# Substitutions in a minibinder against a Blautia Hpt domain-containing protein

Target, an Hpt domain-containing protein from Blautia: MNLAECYGEMGADYQGTMQRLCSEKLIERIVLKFLEDPSFGQLQEGLEMHNHQQAFQAAHTLKGISQNLGFTKLGEASAELTDSLRKALDSTAYVQFEQVKSEYTTAIRTIEKYREGK

Starting minibinder: QDEEDEAESLKAFLKFIDRNFPDEDNEALIEVFEDFRENADNWTEAEFREALKKLRDAFDAEDQ

Computed backbone of the complex, before any changes:
Amino acid sequence: MNLAECYGEMGADYQGTMQRLCSEKLIERIVLKFLEDPSFGQLQEGLEMHNHQQAFQAAHTLKGISQNLGFTKLGEASAELTDSLRKALDSTAYVQFEQVKSEYTTAIRTIEKYREGK
Amino acid sequence: QDEEDEAESLKAFLKFIDRNFPDEDNEALIEVFEDFRENADNWTEAEFREALKKLRDAFDAEDQ
């Protein structure tokens, strides 16, 4: 599976990401490093600990990374959660987190499949 | 406000790259992230995009 196919399987925006980063080699390096990014773990931990500031910062970071990597679905879910957390830490955020977790899990699984087939 | 959200998004992305690509042998990359760490709190969206461009050029030069 090549990088464009990886993006296609995720429903991600490869063309937009290529326009932003202008290098498939750079995109690949960053995408593989996404597997090591602690933002999702920090978000989950923040919500579990009822730490509003940690949850907001982690969601905001995950949104920024996802949007710039063209991870459209994860980026949209993260943006929605970020907007809610900017206002308050309440039941809406915990509900929205489930979509973030679902999209994050899909992204990680797909990237791991890409890495395995290199 | 959408422009401010875009600037915040780019800032988060550059922090992610800085954290994950500490390449002390690439002077161009080092310079990009030194400027970022010192000045990014005052950057506009255009300045963040320029930093991304410099970052791309630094990676491209390293791969040659």

All structures and effects on binding described here were computational predictions, not measurements.

## The faces of binder helices 1 and 3

The first mutant, F59→Y with E62→Y, left predicted binding essentially unchanged, and the starting sequence remained the working design. In helix 3, Y59 lay against target L26 and R29 as phenylalanine had, while position 62 only grazed target R29 with either side chain. The tyrosines thus added no new contacts.

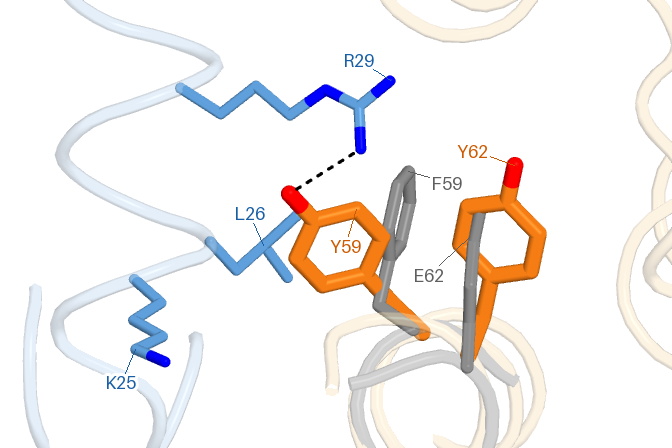
F59→Y and E62→Y beside target K25, L26 and R29, with old side chains in gray, new ones in orange and target residues in blue. Only one of the repeated predictions is pictured each time, with dashes for its possible hydrogen bonds; the text counts only contacts that most of the models share.

D5→R with F13→Y, both in helix 1, was predicted to destabilize the complex, and the mutant could not be placed reliably. Binder D5 had formed a salt bridge with target K63, and F13 had rested on target L21, I30, N68 and L69. Arginine may have been repelled by the lysine, or the tyrosine hydroxyl may have suited the largely nonpolar patch poorly.

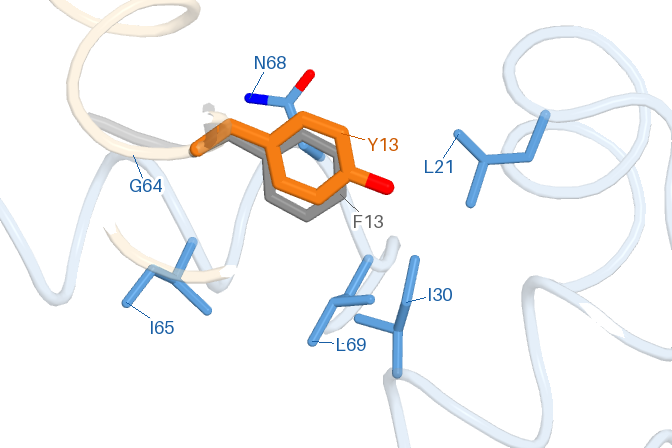
F13→Y with target L21, I30, I65, N68 and L69.

Combining F16→L and F59→N greatly reduced predicted binding and left no dependable binding mode. In helix 1, binder F16 had spanned target I30, K33, F34, D37 and I65, a surface that leucine probably could not cover as fully. Asparagine also put a polar group where binder F59 had met target L26.

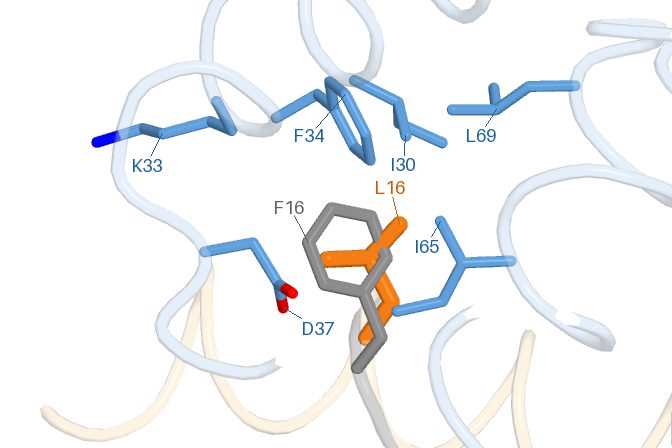
F16→L with target I30, K33, F34, D37 and I65.

The helix 3 substitutions D60→I and D63→L were expected to enhance affinity, and this mutant became the working design. Binder D60 had made no consistent contact, whereas I60 packed against target C22 and S23. Binder L63 stayed against target K25 but gave up the aspartate's salt bridge to target R29. Elsewhere, binder R56 gained a hydrogen bond to the backbone of target R20, and binder R19 lost contact with target P38. The added nonpolar packing plausibly outweighed the lost charge pair.

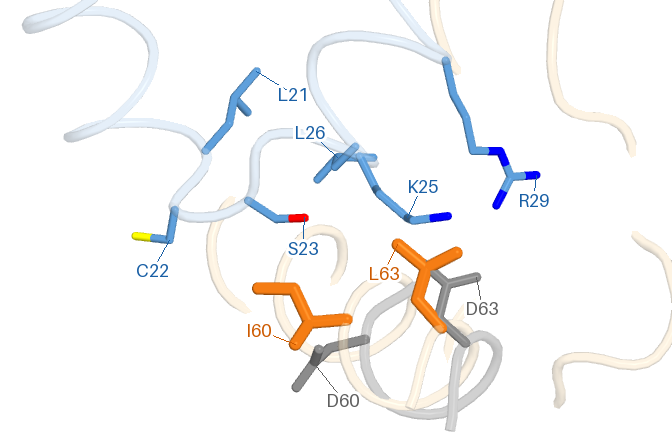
D60→I and D63→L with target C22, S23, K25, L26 and R29.

## The aromatic cluster and its polar surroundings

A mutant carrying F13→W, R19→V and R56→S was expected to be a much weaker binder, and its position on the target was uncertain. Binder R19 had formed a salt bridge with target D37 and a hydrogen bond with S39. Binder R56 had bonded to the target R20 backbone and lain across L21 and C22. Neither short replacement was likely to reach these partners, and tryptophan may have been too bulky for the site of F13.

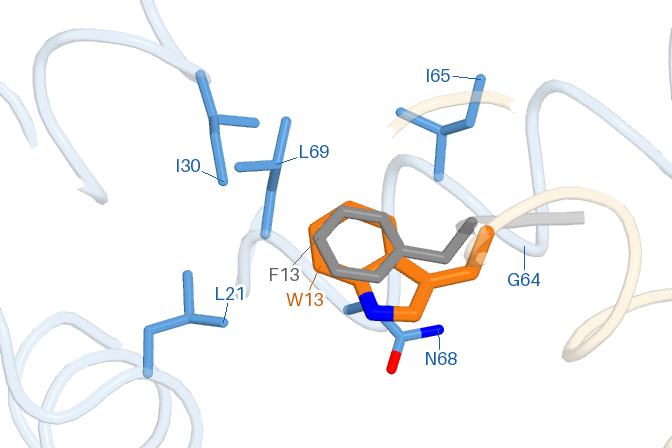
F13→W with target L21, I30, I65, N68 and L69.

Predicted binding was reduced by E8→N, F21→I and L63→I together. Binder N8 still touched target H60 but lacked the glutamate's hydrogen bond. In the loop after helix 1, I21 kept contact with target R29 and K33 but no longer reached I30. Binder I63 met target K25 as before, so the losses at positions 8 and 21 were the likelier causes.

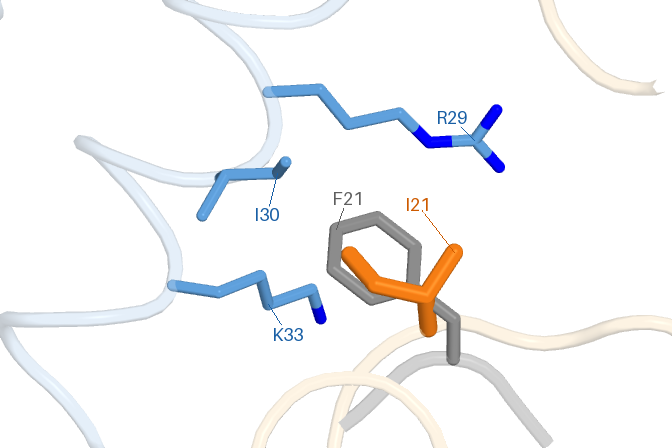
F21→I with target R29, I30 and K33.

S9→G with F13→Y was predicted to destabilize the complex severely, leaving no well-defined arrangement. Binder S9 had hydrogen-bonded to target Q67 and N68. Glycine removed the side chain involved and tends to weaken helices, which may have compounded any cost of the tyrosine.

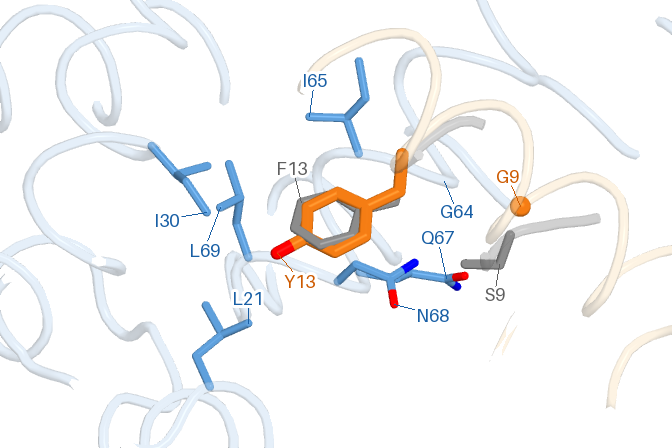
S9→G and F13→Y with target L21, I30, Q67, N68 and L69.

D5→L with L10→F was expected to reduce affinity. Binder L5 settled against target R20, Q67 and N68 in place of the salt bridge to target K63, while F10, like leucine, only brushed target N68. Hydrogen bonds from binder E8 to target H60 and from binder S9 to target N68 also disappeared. The new packing apparently did not make up for these polar interactions.

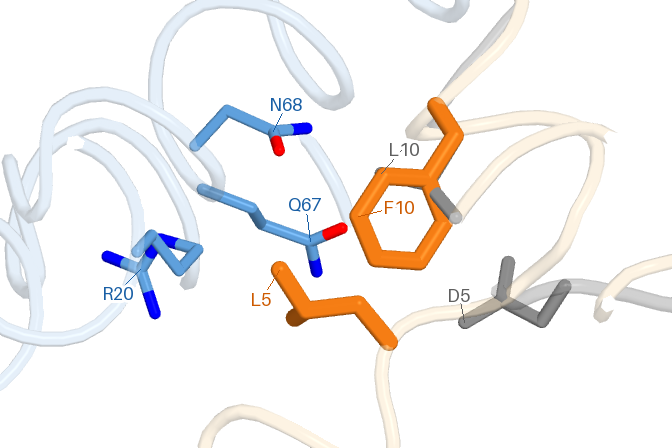
D5→L and L10→F with target R20, Q67 and N68, the old binder overlaid on the new pose.

## The middle of helix 1 and the end of helix 3

A12→D with F59→L was predicted to stabilize the complex, and both substitutions entered the working design. Binder A12 had made only glancing contact with target H60, T61, G64 and I65, whereas D12 hydrogen-bonded to H60 and packed against T61. Binder L59 kept target L26 but lost R29, which binder L63 now contacted. The new hydrogen bond was a plausible source of the gain, although the two substitutions were not tested separately.

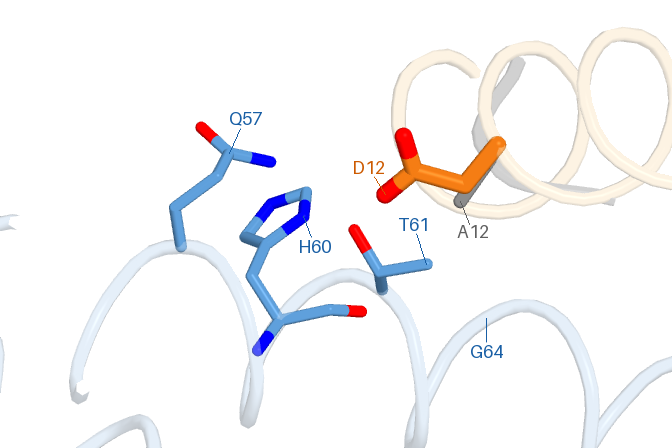
A12→D with target Q57, H60, T61 and G64.

With L10→Y and F16→M, predicted binding fell sharply and no reliable pose emerged. Binder L10 had scarcely touched target N68, so suspicion fell mainly on position 16. Methionine is nonpolar, but its flexible chain may have been a poor match for the surface that the flat ring covered around target I30, F34 and I65.

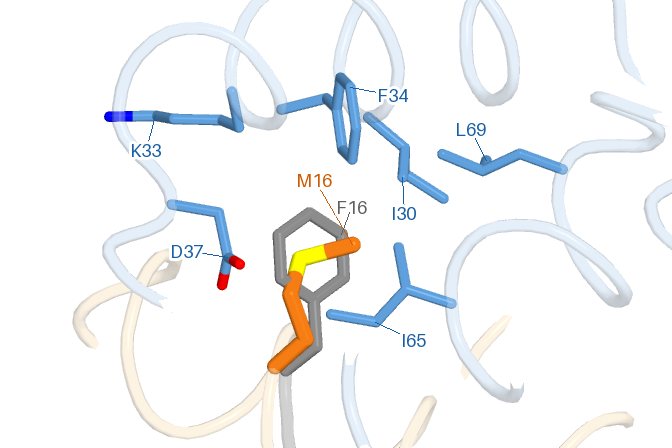
F16→M with target I30, K33, F34, D37 and I65.

The mutant with R56→Q and L59→Q was expected to bind far more weakly and could not be positioned with confidence. Besides its bond to the target R20 backbone, binder R56 had packed against target L21, C22 and L26, and binder L59 had also covered L26. Glutamine offered less reach at the first position and a polar amide at the second, probably leaving this patch poorly covered.

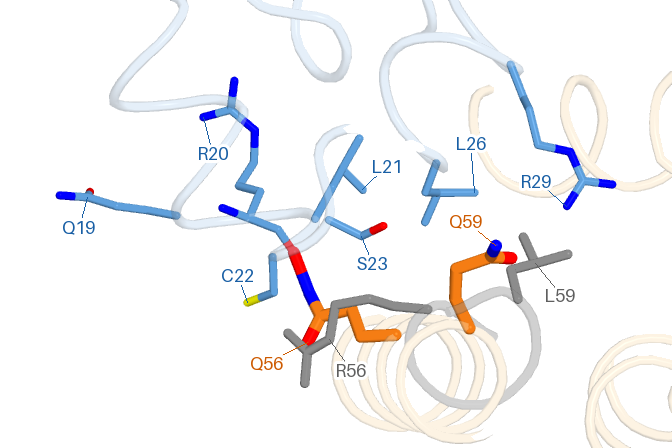
R56→Q and L59→Q with target R20, L21, C22 and L26.

S9→A with F16→R was expected to reduce affinity greatly, and the binding mode became uncertain. Alanine lacked the hydroxyl that binder S9 had presented to target Q67 and N68. Arginine brought a positive charge to a largely nonpolar site bordered by target K33, and nearby target D37 apparently offered too little compensation.

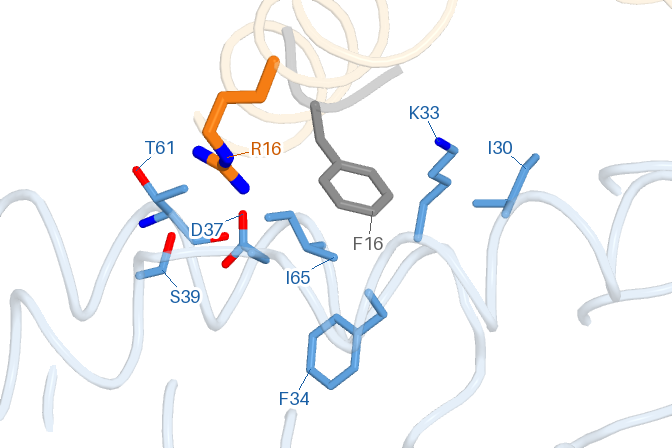
F16→R with target I30, K33, F34, D37 and I65, the mutant overlaid on the earlier design's pose.

F16→E with E62→T was also predicted to be strongly destabilizing, with no trustworthy pose. Threonine could not preserve the salt bridge that binder E62 had by then formed with target R29. Glutamate at position 16 replaced the ring with a charge near target F34, I65 and the like-charged D37, suggesting that this site suited neither sign of charge.

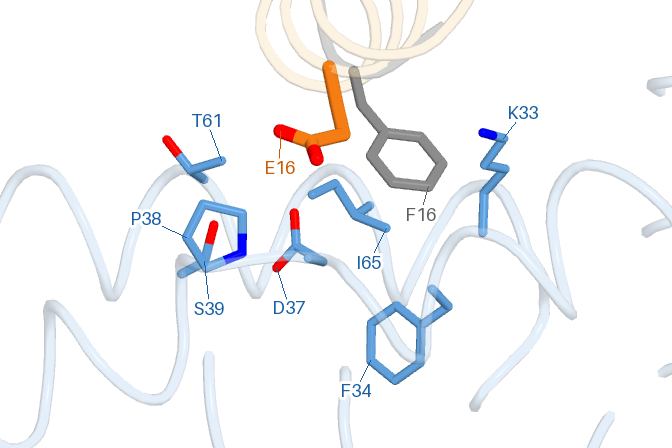
F16→E with target K33, F34, D37 and I65.

## Along helix 1

Predicted binding was improved by D5→E, S9→N and I17→L, and all three were carried into the working design. Binder E5 kept the salt bridge to target K63 and now also packed against it. Binder N9 retained a hydrogen bond to target Q67 and a backbone hydrogen bond with N68, lost serine's other bond to N68, and added contact with target G64. Binder L17 met target I30 as isoleucine had. The longer polar side chains may have fitted more closely while keeping their partners.

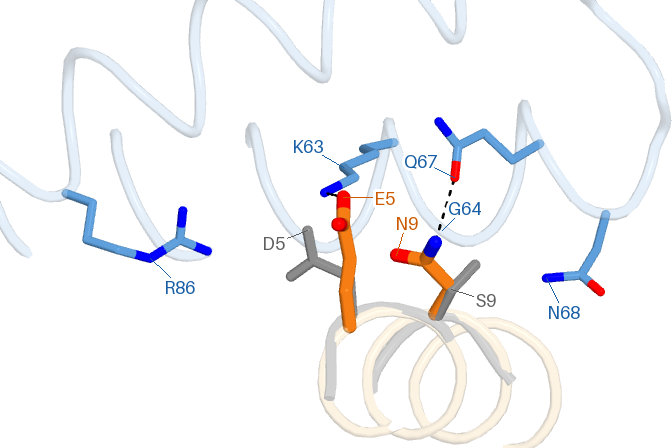
D5→E and S9→N with target K63, G64, Q67, N68 and R86.

N9→S with F13→E was expected to give a much weaker binder, and the complex was no longer confidently modelled. Serine had been accommodated at position 9 in earlier working designs, which pointed to the glutamate. It replaced a ring packed against target I30, N68 and L69 with a charge that would probably be costly to bury.

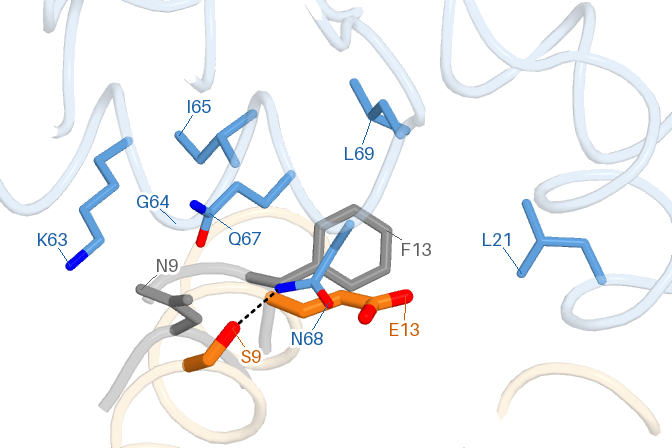
N9→S and F13→E with target L21, G64, I65, Q67, N68 and L69.

## Helix 3 beside the interface

L55→V with A61→E was predicted to stabilize the complex, and this mutant became the working design. Neither binder position made persistent contact with the target before or after, so the contacts did not explain the gain.

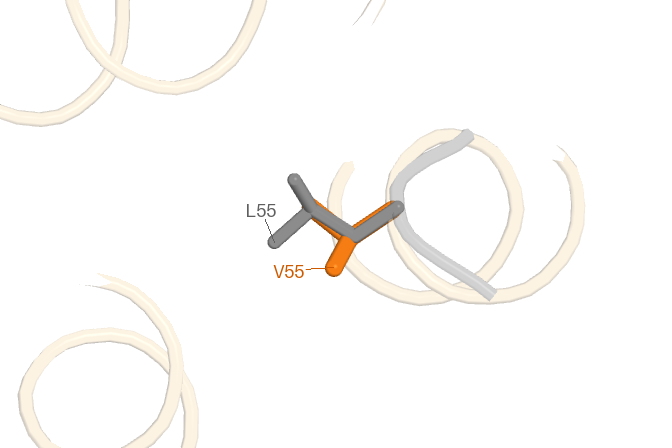
L55→V, with no target residue close enough to be drawn.

## The resulting interface

The best design overall carried D5→E, S9→N, A12→D, I17→L, L55→V, F59→L, D60→I, A61→E and D63→L. Its interface was confidently modelled, and its predicted binding was far better than that of the starting design.

Best design: QDEEEEAENLKDFLKFLDRNFPDEDNEALIEVFEDFRENADNWTEAEFREALKKVRDALIEELQ

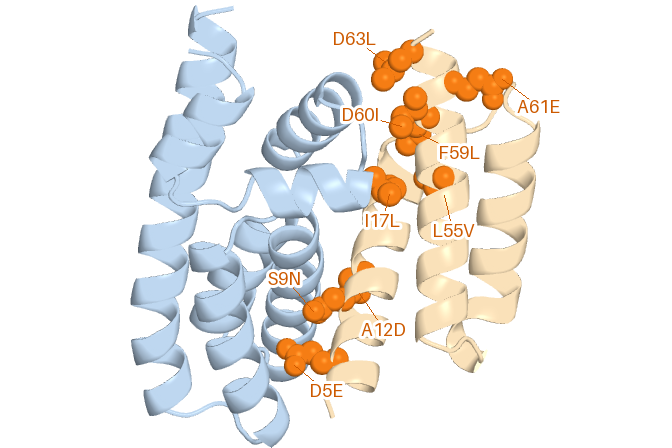
The final complex, with the target in pale blue, the binder in pale orange and side chains that differ from the start as orange spheres.

Because substitutions were always made in combination, preferences at single positions were inferred. The predictions favored phenylalanine at binder positions 13 and 16, which together covered target I30, F34, I65 and L69, supported by binder L17 and F21 on target I30. Every mutant that replaced F13 or F16 had reduced predicted binding, whether the replacement was aromatic, aliphatic or charged.

Around this core, they favored polar side chains with specific partners: binder E5 with target K63, E8 with target H60 and R86, D12 with target H60, N9 with target Q67 and N68, and R19 with target D37. On helix 3, they favored arginine at binder position 56, reaching the target R20 backbone, and aliphatic residues at 59, 60 and 63, covering target C22, L26 and their neighbors.

Besides changes to F13 and F16, the predictions argued for avoiding a basic or nonpolar residue at binder position 5, glycine or alanine at 9, a shorter side chain at 56, and a polar amide at 59.